Interviewer: What surface does this nanobody cover on its target, a lipocalin family protein from Alistipes sp.?

The target sequence: MKKLFLILTIASLSFASCSKDEDKDPGNFDYDKELLYGTWRIVECMGITWPYQTTTATFRPDGTYHGQGYFGTGSGTYKLSGSRITCYVDGEKFMWYDVISLSGTTCNLVAYDDSGNIKITCIKQ

The starting nanobody: QVQLQESGGGLVQAGGSLRLSCKASGITSNFVLTTWYRQAPGKERELVALILSKRYAHTVDSVKGRFTISRDNVQNTVYLEMNNLKPEDTAVYYCNARGSGSDPQYWGQGTQVTVSS

Structure prediction before any mutation:
Amino acid sequence: MKKLFLILTIASLSFASCSKDEDKDPGNFDYDKELLYGTWRIVECMGITWPYQTTTATFRPDGTYHGQGYFGTGSGTYKLSGSRITCYVDGEKFMWYDVISLSGTTCNLVAYDDSGNIKITCIKQ
Amino acid sequence: QVQLQESGGGLVQAGGSLRLSCKASGITSNFVLTTWYRQAPGKERELVALILSKRYAHTVDSVKGRFTISRDNVQNTVYLEMNNLKPEDTAVYYCNARGSGSDPQYWGQGTQVTVSS
């Protein structure tokens, strides 16, 4: 359960000439995707300066994702739809966020869990 | 309105232990974040510990290994267990709670902890 994930490419079901090359695109997004790509560190949560310095998420143009820190460490894929980022591990939804603002190197977003909405501020590394 | 009540403070000798409680009462008790702060005379209020959601607990480095924050969802109470207390832990301890969305945050009145040498 804990370290289940192969980082390996299983590779390579190529879908010849179909629209699968476009499936590398994580999807439609209300914000500039180029601003999203890269590594983001949590700096504030629920109005409190974040006491951990190592909680990050990395979003890549190829639709891959790596998370590290407070919410766990792992890799997977992500999809974009409107303002929402959804992260998947082994094909299962792991976590999702709604982006409230994304500008320059600052992102404000909401994460969801059983207790409710968690407001988070991140800076781009 | 929701009210937070801290209890469990008092006078204790260095090396001793106390358990603080933060009990919520009122209409709503659905908090996403509960935080303990402390303020010594003449000093700024500082974060001590927090519990995010029902399970993500954190304590600051100065109290790590000595203080533990926990939550009893049935009694709607957050605890701060303080062990191996030191004179520099002397302060008024406040709890703060925040709910989802646009819910207001709530403060307790504080409870005094005094650690004598």

Designer: It covers a patch of strands and loops, with hydrophobic target residues such as Met46, Pro51, Tyr70 and Ile118 alongside a polar stretch from Asp113 to Asn117. Numbering is sequential along each chain, with no antibody scheme. Every structure and binding outcome here is a prediction, and nothing is measured.

Interviewer: The first trial combines p.Leu33Gly, p.Leu52Asp and p.Tyr56Trp in the binder. What happens?

Designer: Originally, Leu33 in CDR1 rests on target Met46, while in CDR2 Leu52 meets target Cys45 and Ile118, and Tyr56 meets target Tyr70. Predicted binding is weaker than for the template, meaning the best design so far. No reliable pose emerges. Lost hydrophobic contact is a plausible cause, but no single mutation can be blamed.

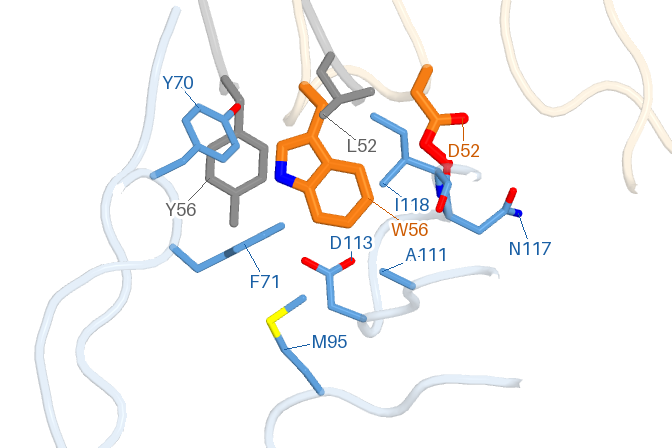
The binder's p.Tyr56Trp and p.Leu52Asp, with old side chains gray, new ones orange, and target residues including Tyr70, Phe71 and Ile118 blue. Throughout, dashed lines are the polar contacts of just the one model drawn; a bond that most other predictions lack is treated as absent in the text.

Interviewer: What about p.Arg55Tyr by itself?

Designer: Arg55 in CDR2 only grazes target Asp114. The mutation is predicted to be damaging, and the binder's placement becomes uncertain. A positive charge may suit this acidic stretch, though so faint a contact explains little.

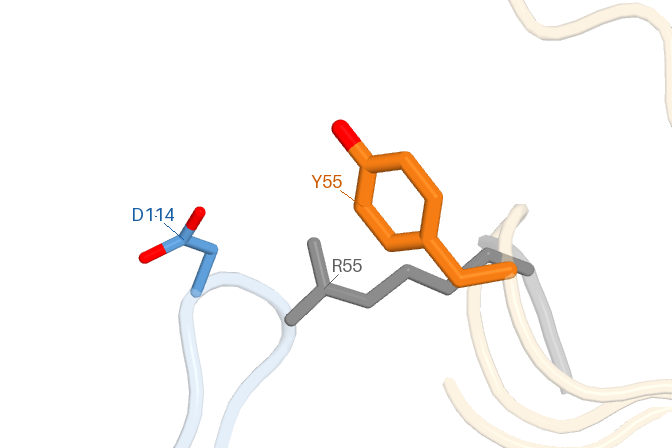
Mutation p.Arg55Tyr near target Asp114, with the variant laid onto the earlier pose.

Interviewer: And p.Ser53Asn, in the same loop?

Designer: Binder Ser53 hydrogen bonds to target Asp113. The variant comes out behind in the prediction, without a dependable pose. Asparagine can also form hydrogen bonds, so its greater size may be the difficulty.

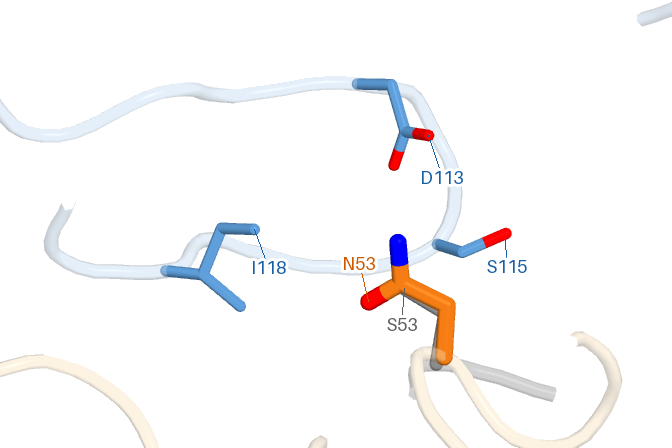
Mutation p.Ser53Asn with target Asp113, Ser115 and Ile118.

Interviewer: How does p.Tyr56Asp fare?

Designer: The binder's tyrosine lies against target Tyr70. With aspartate there, the design is predicted to bind more weakly. Its contacts are unresolved, but a short, charged side chain probably substitutes poorly for a ring on an aromatic surface.

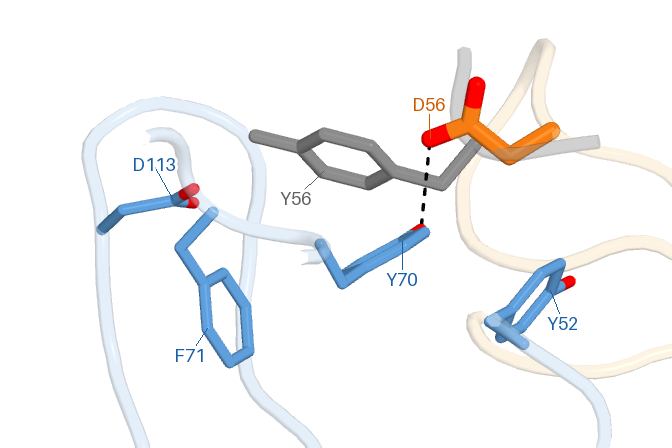
Mutation p.Tyr56Asp with target Tyr52, Tyr70 and Phe71.

Interviewer: What does p.Leu33Phe do?

Designer: It replaces the leucine that sits on target Met46, and it is predicted to be damaging. There is no trustworthy pose to inspect. Since both side chains are hydrophobic, I suspect the rigid, bulkier ring fits less well.

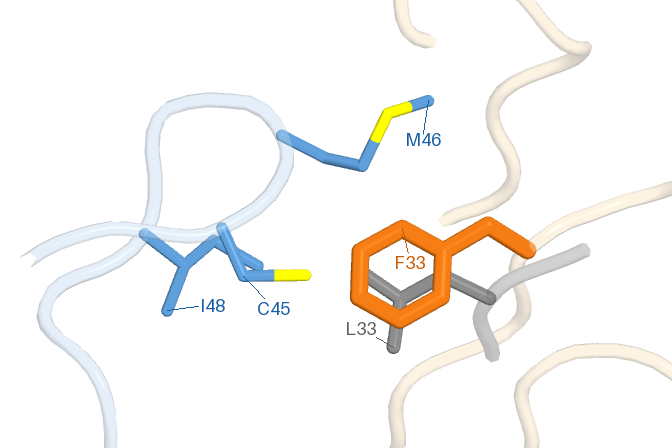
Mutation p.Leu33Phe with target Cys45, Met46 and Ile48.

Interviewer: Suppose p.Val32Asn, p.Gly99Asn and p.Gly101Ser come together?

Designer: Val32 in CDR1 contacts target Met46 and Gly116. In CDR3, Gly99 brushes target Met46, and Gly101 brushes target Asn117 and Lys119. Predicted binding is weaker, with no settled pose, so the starting design remains the template. Making the valine polar or restricting the flexible glycine positions could each be responsible.

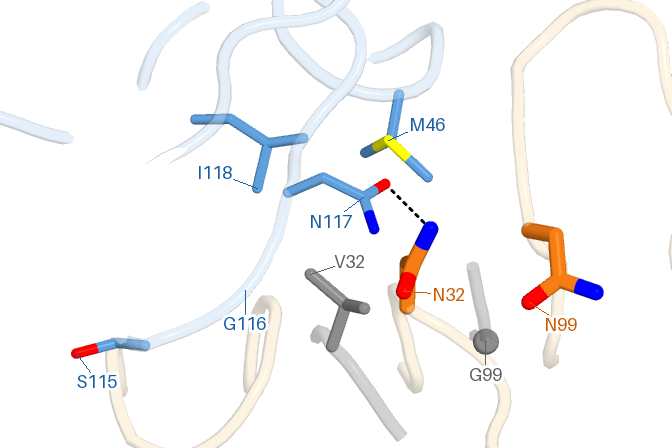
Mutations p.Val32Asn and p.Gly99Asn with target Met46, Gly116 and Asn117.

Interviewer: How about p.Pro104Ala?

Designer: Pro104 in CDR3 has no lasting contact with the target. The mutation is predicted to be advantageous, and this variant becomes the template. Alanine makes no lasting contact either, but neighboring binder Asp103 gains a salt bridge to target Lys119. Removing proline's backbone constraint may let the loop bring those charges together.

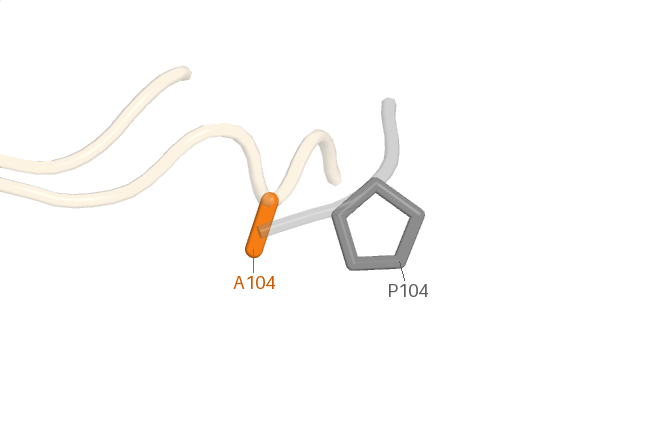
Mutation p.Pro104Ala, with no target residue close enough to draw.

Interviewer: On that template, what comes of p.Ser29Arg, p.Tyr56Thr and p.Arg98Lys?

Designer: Binder Ser29 skims target Ser115. Binder Tyr56 now lies against target Tyr52 and Tyr70, with a backbone hydrogen bond to the former, and binder Arg98 hydrogen bonds to the backbone of target Met46. The variant comes out far behind in the prediction and cannot be placed reliably. Losing the ring or arginine's bonding geometry might account for that.

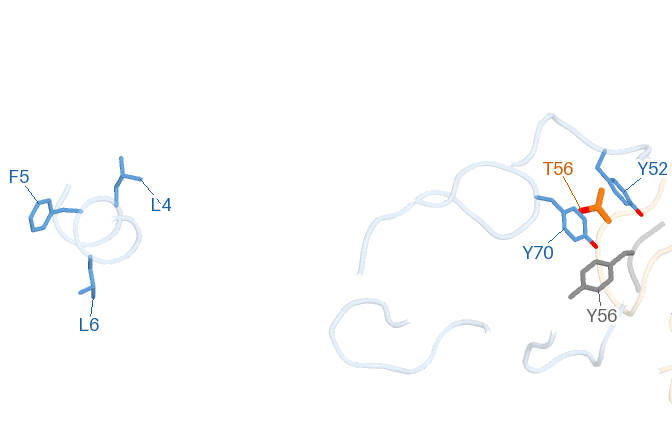
Mutation p.Tyr56Thr with target Leu6, Tyr52 and Tyr70.

Interviewer: And p.Leu33Lys with p.Ser53Gly and p.Ser102Asp?

Designer: In the template, Leu33 contacts target Met46 and Ile48, Ser53 hydrogen bonds to target Asp113 and Ser115, and Ser102 just reaches target Lys119. The combination is predicted to be severely damaging. No clear pose results, but putting a charge against hydrophobic residues and removing a bonding hydroxyl are both plausible costs.

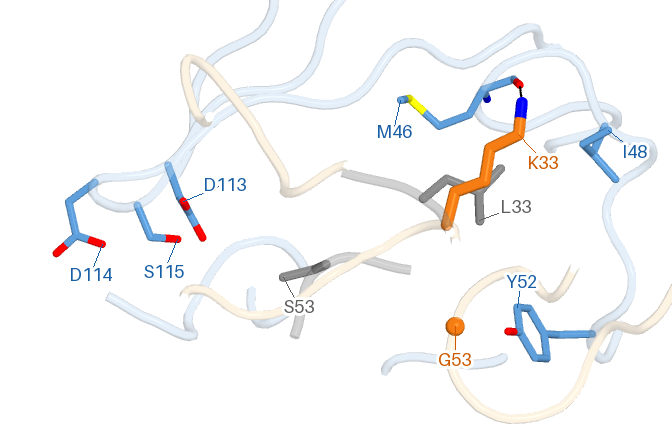
Mutations p.Leu33Lys and p.Ser53Gly with target Met46, Ile48, Asp113 and Ser115.

Interviewer: What happens with p.Ser102Thr alone?

Designer: That CDR3 serine has only a glancing contact with target Lys119. The mutation is predicted to be tolerated, with binding about unchanged, and the template keeps serine. Threonine touches the same lysine just as lightly, so its extra methyl group seems to matter little.

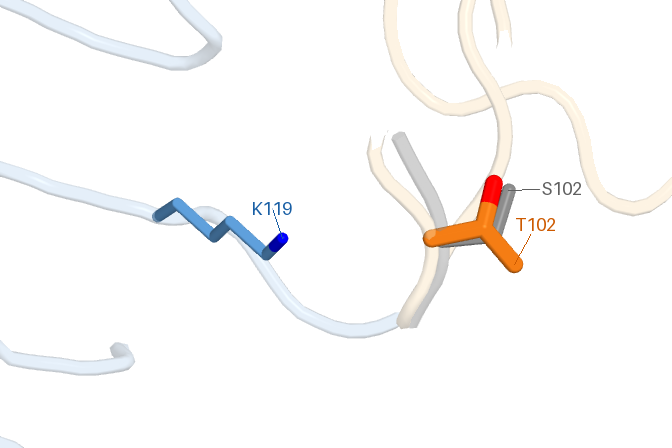
Mutation p.Ser102Thr beside target Lys119.

Interviewer: How do p.Phe31Ile, p.Tyr56Phe and p.His58Asn fare together?

Designer: Binder Phe31 grazes target Ser115. Binder Tyr56 has its contacts with target Tyr52 and Tyr70, and binder His58 leans on target Pro51 and hydrogen bonds to its backbone. This design is predicted to bind far more tightly, and all three mutations enter the template.

The pose shifts. Binder Phe56 now nestles against target Phe71, Met95 and Ile118, while Asn58 has no steady partner and Ile31 still only grazes target Ser115. Binder Val32, Leu47 and Leu50 gain contacts with target Ser115, Pro51 and Trp50, respectively. Without its hydroxyl, the ring at 56 may better suit a hydrophobic patch, and releasing the histidine contact may permit the move, but the trial cannot apportion credit.

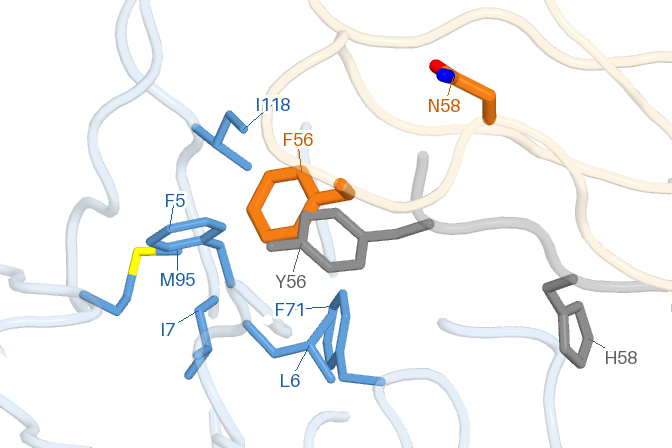
Mutations p.Tyr56Phe and p.His58Asn with target Phe71, Met95 and Ile118, the old binder laid onto the new pose.

Interviewer: From there, what does p.Leu33Gly do alone?

Designer: Binder Leu33 still rests on target Met46 and Ile48. Predicted binding is much weaker with glycine, and no convincing pose remains. The likely cost is lost hydrophobic packing, perhaps with a looser loop. Taken with the phenylalanine result, this suggests that leucine's size and shape matter here.

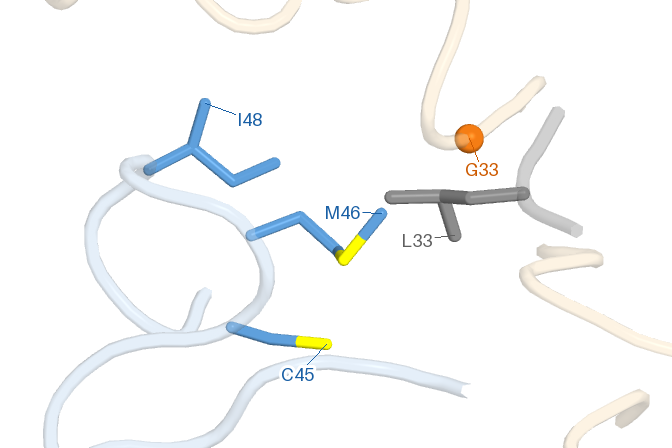
Mutation p.Leu33Gly with target Cys45, Met46 and Ile48.

Interviewer: What about p.Ser29Val, p.Leu33Phe and p.Ser53Ala?

Designer: Beforehand, Ser29 brushes target Ser115, Leu33 covers target Met46 and Ile48, and Ser53 touches and hydrogen bonds to target Asp113. The set is predicted to be highly damaging.

Val29 has no steady contact, Phe33 keeps the leucine's partners, and Ala53 touches target Asp113 without the hydrogen bond. Binder Arg55 loses its packing on target Trp96 and its backbone-mediated hydrogen bonds with target Tyr112 and Asp113. Binder Leu52 gains contact with target Cys45, and Phe56 gains packing and a backbone hydrogen bond with target Tyr70. Those gains apparently fail to offset the disrupted polar network, though the ring at 33 may also contribute.

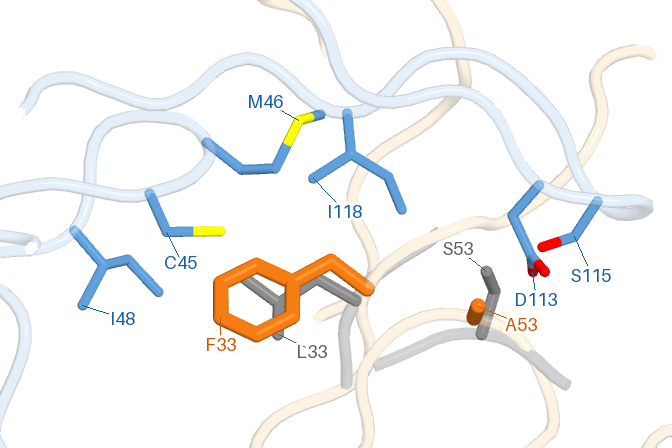
Mutations p.Leu33Phe and p.Ser53Ala with target Met46, Ile48 and Asp113.

Interviewer: And the trial of p.Ile31Thr, p.Leu52Val and p.Arg98Leu?

Designer: In the template, Ile31 skims target Ser115, Leu52 presses against target Tyr70 and Phe71, and Arg98 lies on target Ile48. The variant falls far behind in the prediction, and its placement is uncertain. Valine may be too short to reach the aromatic pair, but the other mutations could matter as much.

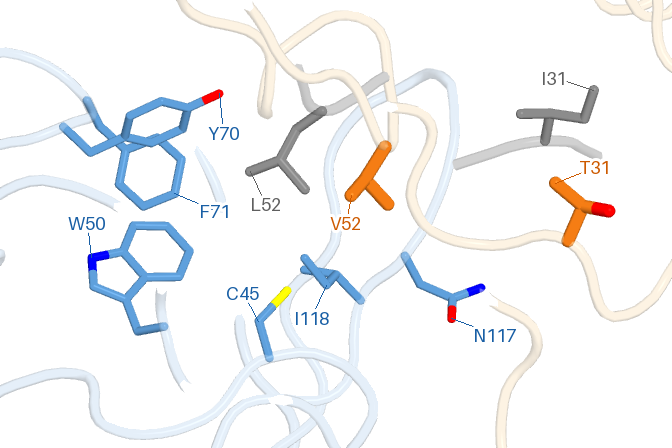
Mutations p.Leu52Val and p.Ile31Thr with target Trp50, Tyr70, Phe71 and Ile118.

Interviewer: How does p.Ser53Asn behave on the current template?

Designer: The serine sits against target Asp113 and hydrogen bonds to it. With asparagine, the design is predicted to bind far more weakly. Asn53 keeps both interactions and adds target Ile118, while binder Leu52 and Phe56 again pick up target Cys45 and Tyr70, respectively. However, binder Leu50 loses its contact with target Trp50 and its backbone hydrogen bond to target Tyr52, and binder Arg55 loses target Trp96. The larger side chain seems to preserve its own bond at its neighbors' expense.

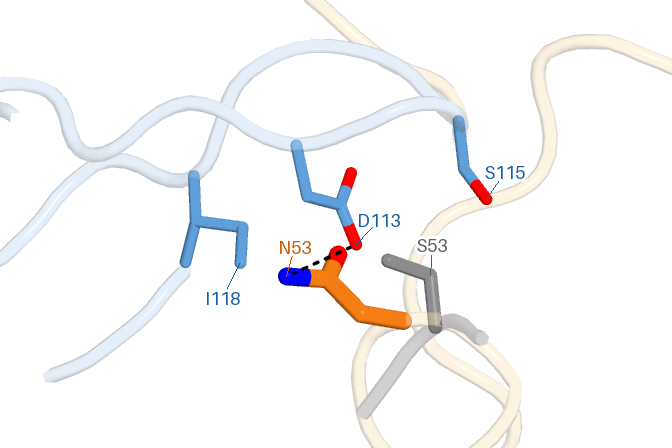
Mutation p.Ser53Asn among target Asp113, Ser115 and Ile118.

Interviewer: What follows from p.Leu52Tyr, p.Lys54Leu and p.Phe56Leu?

Designer: Binder Leu52 contacts target Tyr70 and Phe71, Lys54 meets target Asp114, and Phe56 sits on target Phe71, Met95 and Ile118. Predicted binding is much weaker, so the template stands.

In a shifted pose, binder Tyr52 spreads across target Cys45, Met46, Trp50, Tyr70 and Ile118, and Leu54 reaches target residues including Phe71, Tyr112 and Ile118. Binder Leu50 gains target Ile48. Yet Leu56 retains only target Phe71, Val32 loses target Ser115 and Gly116, and Leu33 loses target Ile48. The new contacts may be worth less than the packing they displace.

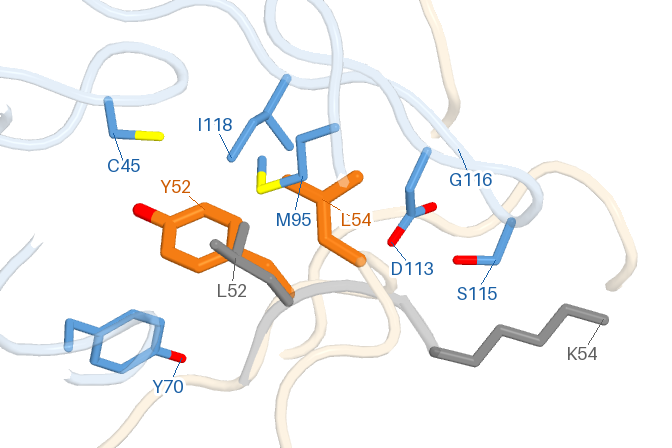
Mutations p.Lys54Leu and p.Leu52Tyr with target Cys45, Tyr70, Asp113 and Ile118, the old binder laid onto the new pose.

Interviewer: Which design is best overall?

Designer: The one carrying p.Phe31Ile, p.Tyr56Phe, p.His58Asn and p.Pro104Ala. It comes out far ahead of the start in the prediction, although confidence in its modelled interface is only moderate.

Its sequence: QVQLQESGGGLVQAGGSLRLSCKASGITSNIVLTTWYRQAPGKERELVALILSKRFANTVDSVKGRFTISRDNVQNTVYLEMNNLKPEDTAVYYCNARGSGSDAQYWGQGTQVTVSS

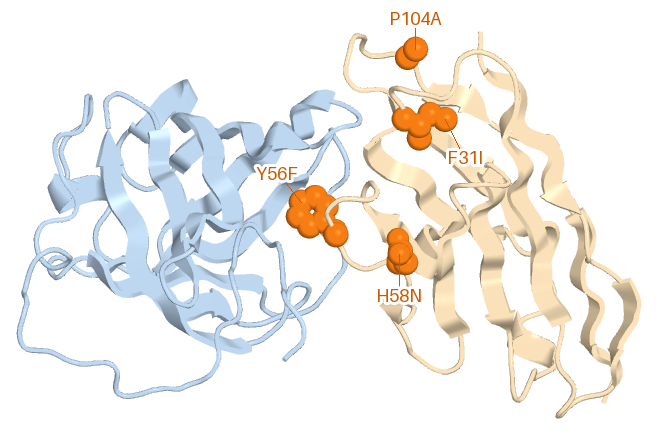
The whole final complex, with the target pale blue, the binder pale orange, and side chains that differ from the start as orange spheres.

Interviewer: So what does this target want from a binder?

Designer: The predictions favor well-fitted hydrophobic side chains beside a small polar anchor. The clearest evidence is for leucine at binder position 33, over target Met46 and Ile48, and serine at 53, bonded to target Asp113. They also favor arginine at 55, which in the best design engages target Met95, Trp96, Tyr112 and Asp113.

Phenylalanine at 56, against target Phe71, Met95 and Ile118, is favored too, though it arrives with other mutations. Support for keeping binder Val32, Leu52 and Arg98 likewise comes only from combined mutations, and binder Leu50, which spans target Trp50, Pro51, Tyr52 and Tyr70, is never varied. In CDR3, alanine is preferred to proline at 104, possibly helping binder Asp103 reach target Lys119, although that salt bridge is not among the final contacts. Position 102 accepts serine or threonine.

The predictions argue against glycine or phenylalanine at 33, asparagine at 53, tyrosine at 55 and aspartate at 56, and against adding contacts at one position while disturbing those around it.